Target, DUF6848 domain-containing protein: MEDMKKNTQPEGSAAANESTEQRELRLKREAEIKREAELREKYGKVYRVTQTVPIDDSEEKEFAYYFKRPSVPSYDRYIKSAAQAGITKASKVFMLDAVVEEDREALLADMEEYPGVAITIGNKLTELLGLTNTANLKKL

Starting minibinder: SNYEQMTIEELEDEITAVFRIIVRLMDSGDDEELERALRTLARLQREYQKALLAAQDAQYGPTRLTVEAQ

Backbone model:
């Protein structure tokens, strides 16, 4: 019998039949789950907003941030700022108010390099977190 | 409703105008008018999101946007 195993993968077999690419993805997911648990312990309920963008032919960039539920003053600031200065500027401030501390620096950098992506995430955040919900506005 | 034919800039301007109405209505306490303005805002934000994603799809190719509560 020919030994076709000359290119045998001597990798550990902790996950049988798992490719190297599949293992790397699994480990990334496990690390993310651990990080989510740490953030929930620190901040309570958080919201993960993710946008995945194919930035070139072979590469995707994932923009992901965790947001706390915004405070009542943060909602009030957003509404008034949107009315006065426009939603683009108001949305940036709102995101920075709500983002968990651990993601703030990355969000700031991404706002500068990928402003369209940041605006898209900010608008989704405002839609999700209930700026259109009368109960939230009455808390103001 | 012609919101789906508006440009990104037109949507931003219209959303800003609706926020100005909302600020006034929060002071007046007219709950029915406030609820109507909030429904208008929700429709505009959905169209704005569609327009933003379409522009990103044109610039980068298909993108994915997801939200997960934790």
């Amino acid at each position: 019998m020919e030994d076709m195993k000359k290119n045998t993968q001597p990798e550990g077999s902790a996950a049988a039949n798992e490719s190297t690419e599949q293992r790397e993805l699994r480990l990334k997911r496990e690390a993310e789950i651990k990080r989510e648990a740490e953030l929930r312990e620190k901040y309570g309920k958080v919201y993960r907003v993710t946008q995945t963008v194919p930035i070139d032919d072979s590469e995707e960039k994932e923009f992901a941030y965790y947001f706390k539920r915004p405070s009542v003053p943060s909602y009030d600031r957003y509404i008034k700022s949107a009315a006065q200065a426009g939603i683009t500027k108001a949305s940036k401030v709102f995101m920075l108010d709500a983002v968990v501390e651990e993601d703030r620096e990355a969000l700031l950098a991404d706002m500068e390099e990928y402003p369209g992506v940041a605006i898209t995430i900010g608008n989704k955040l405002t839609e999700l977190l209930g700026l259109t919900n009368t109960a939230n506005l009455k808390k103001l | 409703s012609n919101y789906e034919q508006m440009t990104i800039e037109e949507l931003e301007d219209e959303i800003t105008a609706v926020f100005r109405i909302i600020v006034r209505l929060m002071d007046s306490g007219d709950d029915e008018e406030l609820e109507r303005a909030l429904r208008t805002l929700a429709r505009l934000q959905r169209e704005y999101q569609k327009a933003l994603l379409a522009a990103q799809d044109a610039q980068y190719g298909p993108t994915r946007l997801t939200v997960e509560a934790q």

All structures and binding effects described here were computed, and none was measured.

## Candidate 1: Val67Gln

Val67Gln was predicted to give a far worse binder than the starting design. Val67, on the binder's C-terminal strand, had rested against the target's Val49, Lys124 and Leu128, and with glutamine there the complex could not be modelled reliably. A longer, polar side chain probably did not suit this largely hydrophobic spot.

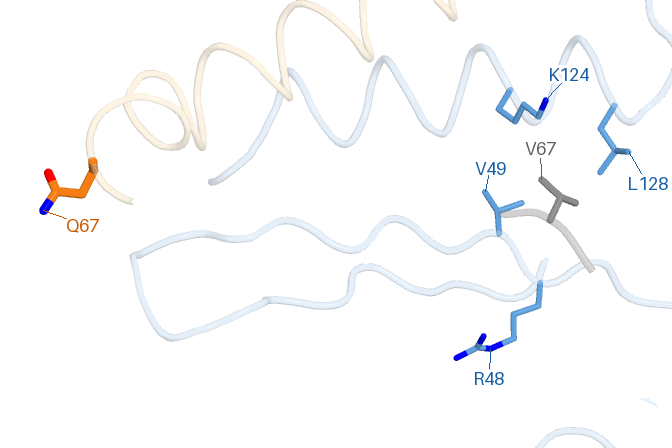
Val67Gln overlaid on the earlier design's pose, with the old side chain in gray, the new one in orange, and target residues Arg48, Val49, Lys124 and Leu128 in blue. Throughout, dashed lines are the polar contacts of just the one model drawn; a bond that most other predictions lack is treated as absent in the text.

## Candidate 2: Ile22Val

Ile22Val left the binder about as potent as the starting design in the predictions. Both side chains, in the binder's first helix, only grazed target Leu137, so the missing methyl group apparently mattered little. Binder Glu35 picked up a contact with target Thr134, but the mutation was not kept.

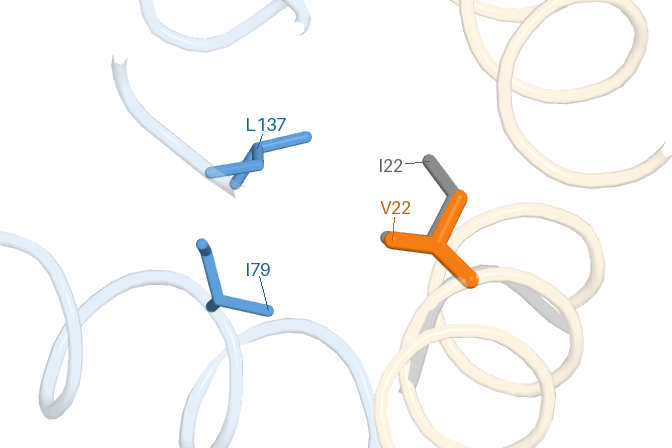
Ile22Val with target residues Ile79 and Leu137.

## Candidate 3: Phe19Trp + Ala69Gly

Introducing Phe19Trp + Ala69Gly sharply lowered the predicted affinity. Phe19, in the first helix, had nestled among the target's Tyr78, Ile79, Ala82, Ala83 and Ile87, while Ala69 on the strand lay against target Tyr47. The variant had no dependable placement. Tryptophan may have been too bulky, or glycine may have loosened the strand, but neither was tried alone.

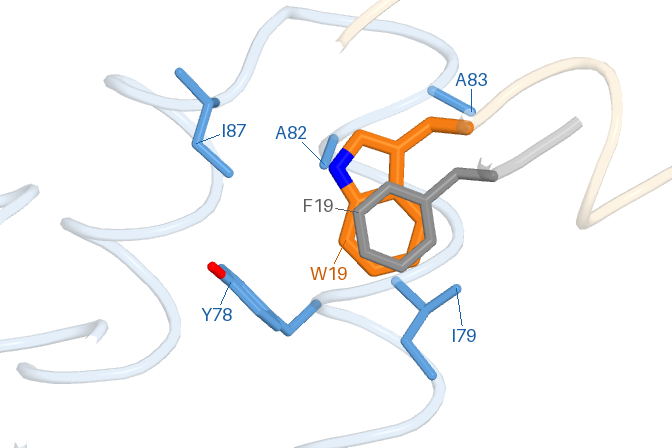
Phe19Trp with target residues Tyr78, Ile79, Ala82, Ala83 and Ile87.

## Candidate 4: Gln56Lys

Much weaker binding was computed for Gln56Lys. From the binder's second helix, Gln56 had hydrogen-bonded to the target's Gln51, Thr120 and Gly116 backbone, and leaned on target Val117 and Thr120. No trustworthy complex emerged with lysine, possibly because it brought a positive charge to a site with no acidic partner.

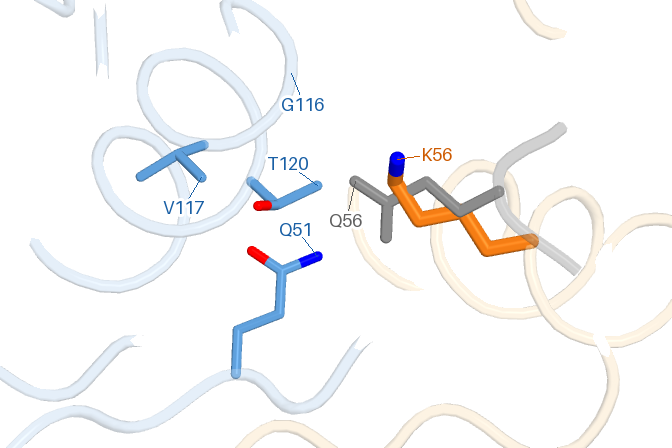
Gln56Lys with target residues Gln51, Gly116, Val117 and Thr120.

## Candidate 5: Thr63Ile

In silico, the Thr63Ile variant's affinity declined relative to the starting design. Thr63, in the loop leading to the binder's strand, had touched target Val53 and hydrogen-bonded to target Gln51. Isoleucine kept only the Val53 contact. Binder Leu52 and Gln56 also lost their packing against target Ile119 and Thr120, respectively, suggesting that the larger side chain disturbed the neighbouring helix.

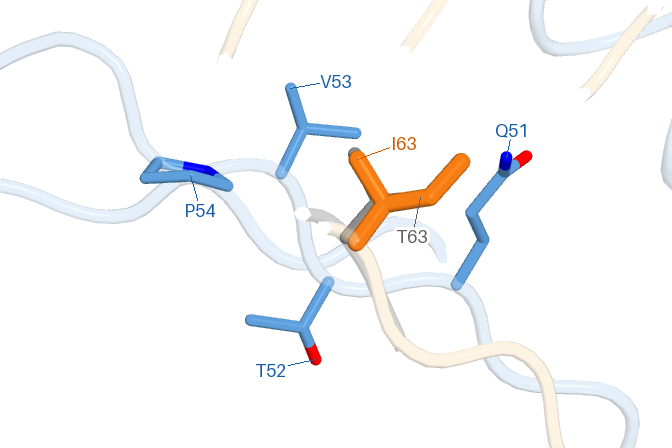
Thr63Ile with target residues Gln51, Thr52, Val53 and Pro54.

## Candidate 6: Leu65Gly

Leu65Gly came out as a far worse binder in the predictions. Leu65 had extended from the binder's strand onto the target's Gln51 and Lys124, and the variant could not be positioned with confidence. Glycine removes the side chain and makes a strand more flexible, and either effect could have been responsible.

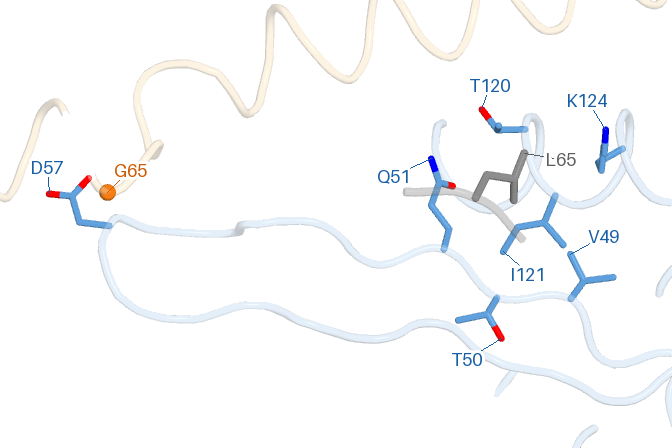
Leu65Gly overlaid on the earlier design's pose, with target residues including Val49, Gln51, Thr120, Ile121 and Lys124.

## Candidate 7: Gln70Val

With Gln70Val, the binder was expected to be about as potent as before. At the binder's last position, valine preserved the backbone hydrogen bond with target Val46 and the contacts with target Glu36, Arg40 and Val46, and also reached target Tyr66. The backbone pairing may have mattered more than the side chain, and Gln70 stayed.

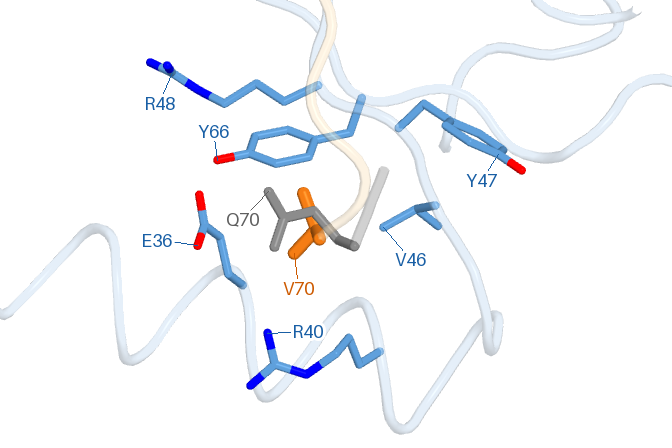
Gln70Val with target residues including Glu36, Arg40, Val46 and Tyr66.

## Candidate 8: Glu12Leu

Introducing Glu12Leu kept the predicted affinity roughly where it was. Either side chain, in the first helix, lay against target Ile87, so the carbon stem of glutamate seemed to serve as well as leucine. Elsewhere, binder Gln56 lost its hydrogen bond to the backbone of target Gly116. The mutation was not carried forward.

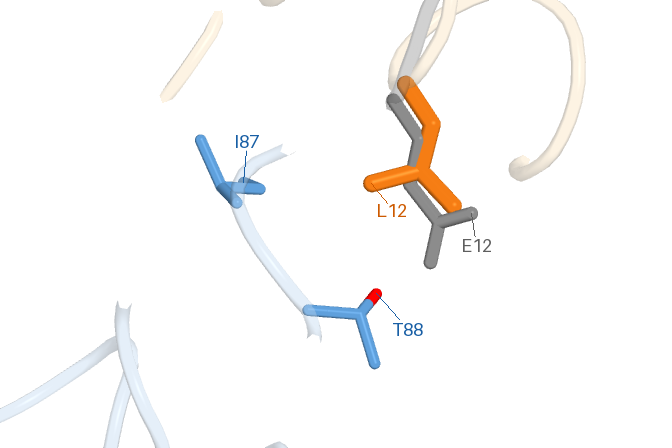
Glu12Leu with target residues Ile87 and Thr88.

## Candidate 9: Arg64Pro

For Arg64Pro, the computed binding was far weaker. Arg64 had opened the binder's strand, pairing backbone to backbone with target Thr52 and forming a salt bridge with target Glu60. The proline variant yielded no credible bound structure. Proline lacks both the charge and a backbone amide hydrogen, and fits poorly into paired strands, which plausibly explains the loss.

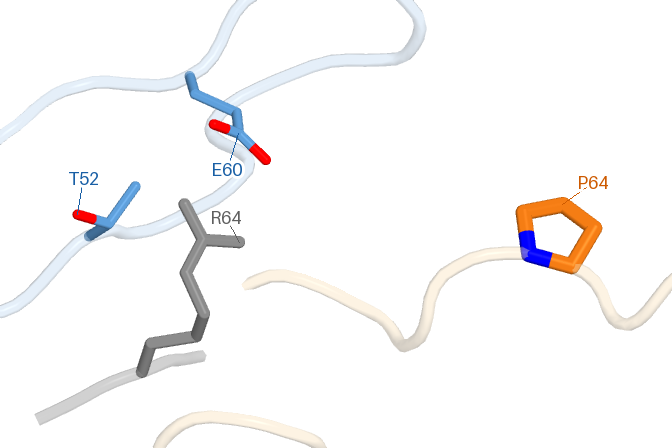
Arg64Pro overlaid on the earlier design's pose, with target residues Thr52 and Glu60.

## Candidate 10: Ile15Met

The modelled affinity of the Ile15Met variant improved over the starting design. This first-helix position touched target Ile87 before and after, so the contacts alone did not explain the gain. Unbranched, flexible methionine may simply have fitted that surface more comfortably. This candidate became the best design so far, and Met15 was carried forward.

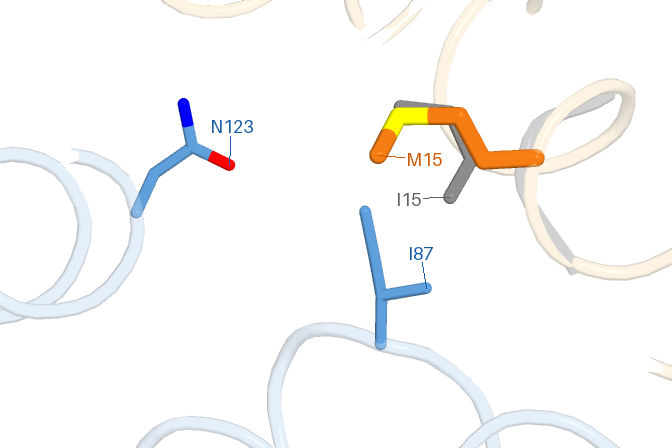
Ile15Met with target residues Ile87 and Asn123.

## Candidate 11: Leu52Glu

Leu52Glu was predicted to make a worse binder than the best design so far. Glutamate, in the second helix, still met target Ile119 as leucine had, while binder Gln49 lost its contact with target Lys124. Holding a charged group against a hydrophobic side chain was the likely cost.

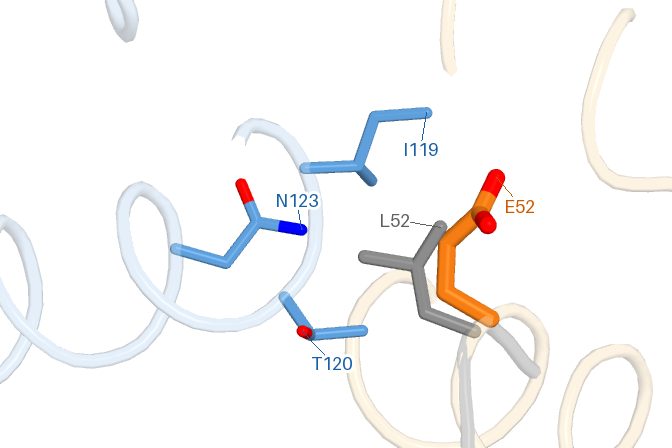
Leu52Glu with target residues Ile119, Thr120 and Asn123.

## Candidate 12: Thr63Ser + Thr66Glu

Thr63Ser + Thr66Glu rendered the binder far less potent in the predictions. In the best design so far, loop residue Thr63 touched target Val53, and strand residue Thr66 paired with the backbone of target Thr50. The variant's placement was uncertain. Serine may have weakened the loop contact, and glutamate favors strands less than threonine does, but their effects could not be separated.

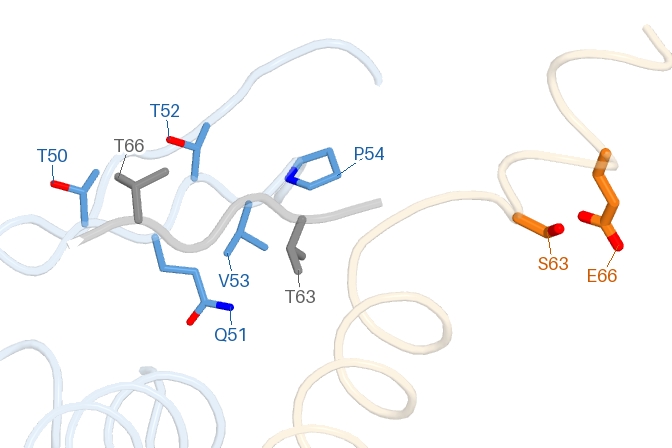
Thr63Ser + Thr66Glu overlaid on the earlier design's pose, with target residues Thr50 through Pro54.

## Candidate 13: Thr63Met

Introducing Thr63Met lowered the predicted affinity. Methionine kept the loop's contact with target Val53 and added target Gln51, but nearby binder Tyr60 traded the target's Pro54 and Ile55 for Tyr114. Together with Thr63Ile, this suggested that larger hydrophobic residues here unsettled their neighbours.

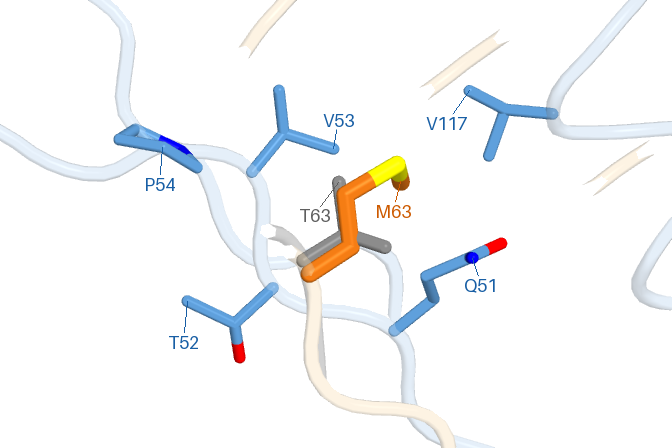
Thr63Met with target residues Gln51, Thr52, Val53, Pro54 and Val117.

## Candidate 14: Gln56Leu

Tighter binding was computed for Gln56Leu. This second-helix position gave up its hydrogen bonds to the target's Gln51 and Thr120, and leucine instead sat against target Gly116, Val117 and Thr120. Binder Thr63 also hydrogen-bonded to target Gln51, as it had at the start. The patch seemed to reward nonpolar packing over polar bonding, consistent with the poor result for lysine. Leu56 joined Met15 in the best design so far.

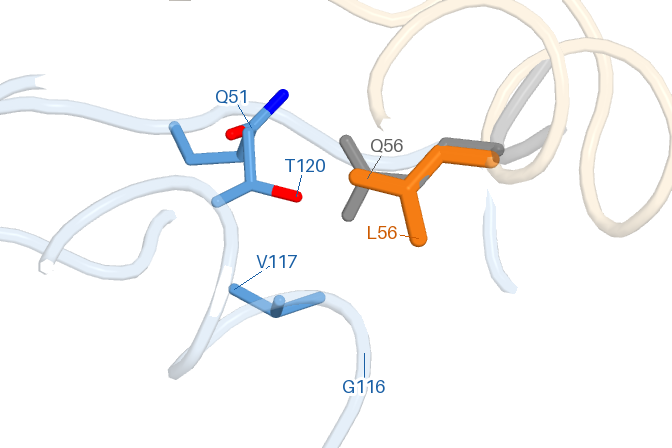
Gln56Leu with target residues Gln51, Gly116, Val117 and Thr120.

## Candidate 15: Val67Ala

In silico, the Val67Ala variant's affinity fell below that of the best design so far. Valine had reached from the strand to the target's Val49, Lys124 and Leu128, whereas alanine made no lasting contact. Binder Gln49, Leu52 and Leu53 also lost interactions with target Thr120. New contacts, including a hydrogen bond from binder Glu12 to target Thr88, apparently did not compensate.

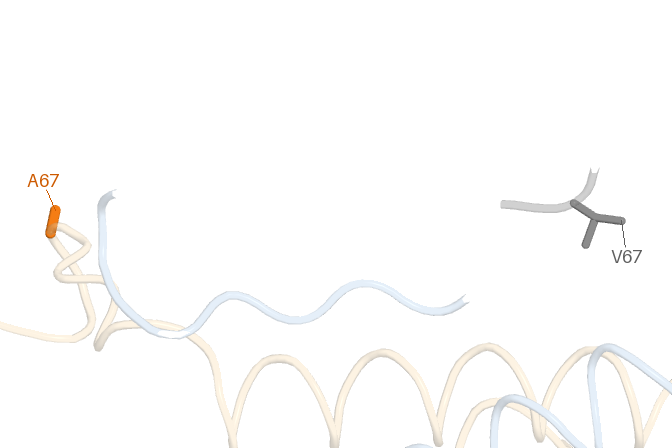
Val67Ala, with the earlier binder overlaid on the new pose.

## Candidate 16: Leu53Glu

Leu53Glu was predicted to be a roughly neutral change. Leu53, in the second helix, had rested on target Thr120, which glutamate only brushed. Binder Leu65 gained a contact with that same threonine and may have made up the difference. Leu53 was retained.

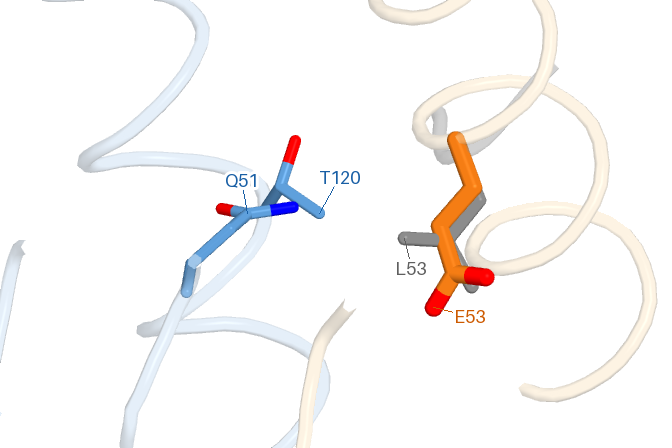
Leu53Glu with target residues Gln51 and Thr120.

## Candidate 17: Leu25Ala

Leu25Ala left the binder's expected potency about equal to that of the best design so far. Neither residue at this first-helix position engaged the target consistently, so there was probably little to gain or lose. The mutation was not kept.

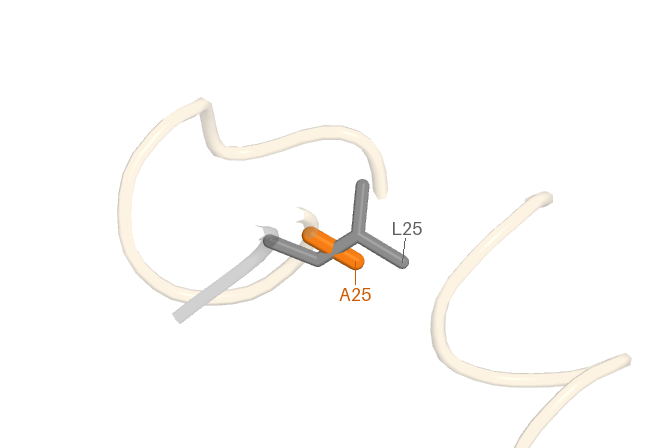
Close-up of Leu25Ala on the binder.

## Candidate 18: Leu52Ser + Val67Ala

Introducing Leu52Ser + Val67Ala raised the predicted affinity. In the second helix, Leu52 had pressed against the target's Ile119, Thr120 and Asn123, which serine only skimmed. On the strand, Ala67 held valine's contacts with target Val49, Lys124 and Leu128. Binder Tyr48 gained packing against target Ile119, binder Gln49 shifted its packing from target Lys124 to Thr120, and binder Glu12 hydrogen-bonded to target Thr88. The hydrogen bond between binder Thr63 and target Gln51 was lost.

Val67Ala alone had done worse on the same parent, so Leu52Ser made the difference when alanine was present. A smaller residue at 52 may have let the binder settle so that Ala67 could reach the target. Leu52Ser was never tried with valine at 67, and both mutations were carried forward.

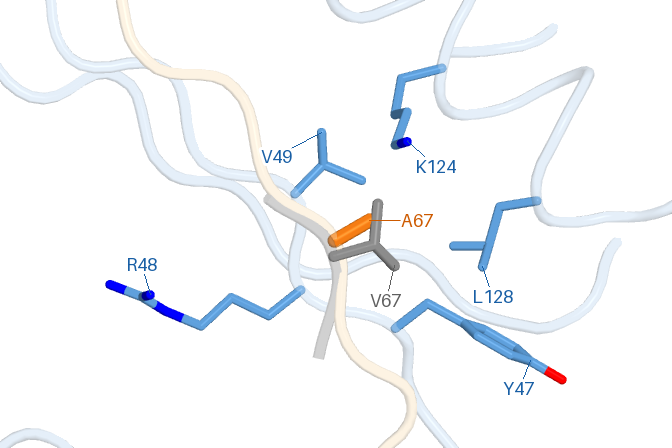
Val67Ala with target residues Tyr47, Arg48, Val49, Lys124 and Leu128.

## Candidate 19: Leu25Ala

Essentially unaltered binding was computed for Leu25Ala on the updated design. This first-helix position again had no persistent contact with the target, before or after. Binder Tyr60 lost its contact with target Ile55 at no evident cost, and Leu25 stayed.

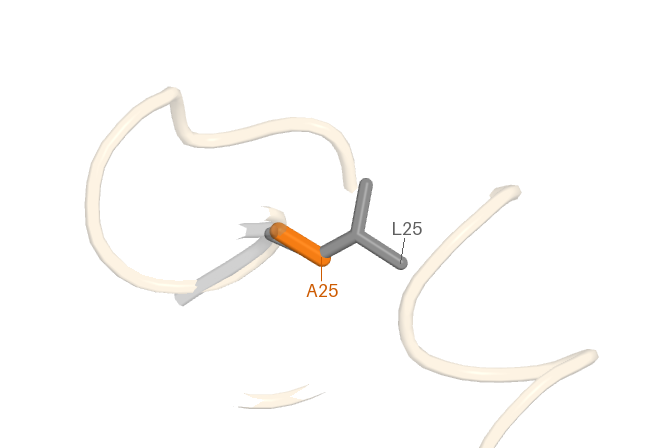
Close-up of the binder's Leu25Ala mutation.

## The best design

Candidate 18 was the best overall. It carried Ile15Met + Leu52Ser + Gln56Leu + Val67Ala and was predicted to bind far better than the starting design, with a confidently modelled interface.

Its sequence: SNYEQMTIEELEDEMTAVFRIIVRLMDSGDDEELERALRTLARLQREYQKASLAALDAQYGPTRLTAEAQ

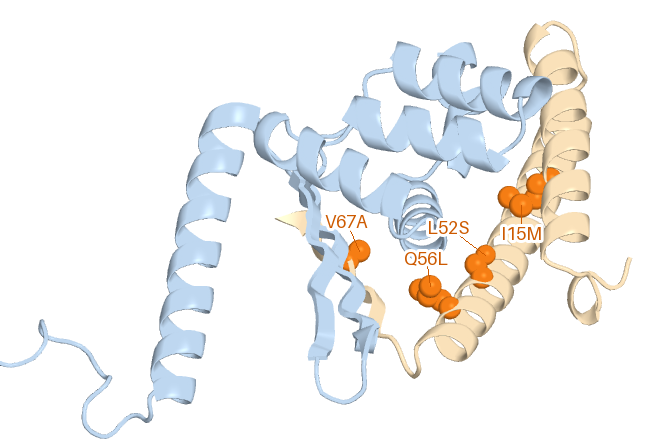
The whole final complex, with the target in pale blue, the binder in pale orange and the side chains that differ from the start as orange spheres.

## What the predictions favored

The predictions favored a binder whose C-terminal strand paired with a target strand, through backbone hydrogen bonds from binder positions 64, 66, 68 and 70 to the target's Thr52, Thr50, Arg48 and Val46. Along it, they favored arginine at 64 beside target Glu60, leucine at 65, and a compact nonpolar residue at 67 facing target Val49, Lys124 and Leu128. Alanine at 67 was favored only alongside serine at 52, so those positions are best considered together.

On the helices, the favored residues were methionine at 15 and phenylalanine at 19, covering the hydrophobic surface around target Ile87 and Ile79, and leucine at 56 against target Gly116 and Val117. Binder Arg20, Tyr48, Gln49 and Tyr60 also lined the modelled interface but were never varied. Binder positions 12, 22, 25, 53 and 70 tolerated the substitutions tried.

In the binder, the predictions disfavored proline at 64, glycine at 65, glutamine at 67, glutamate at 52, lysine at 56, and larger hydrophobic residues in place of Thr63. They also weighed heavily against Phe19Trp + Ala69Gly and Thr63Ser + Thr66Glu, each known only as a pair.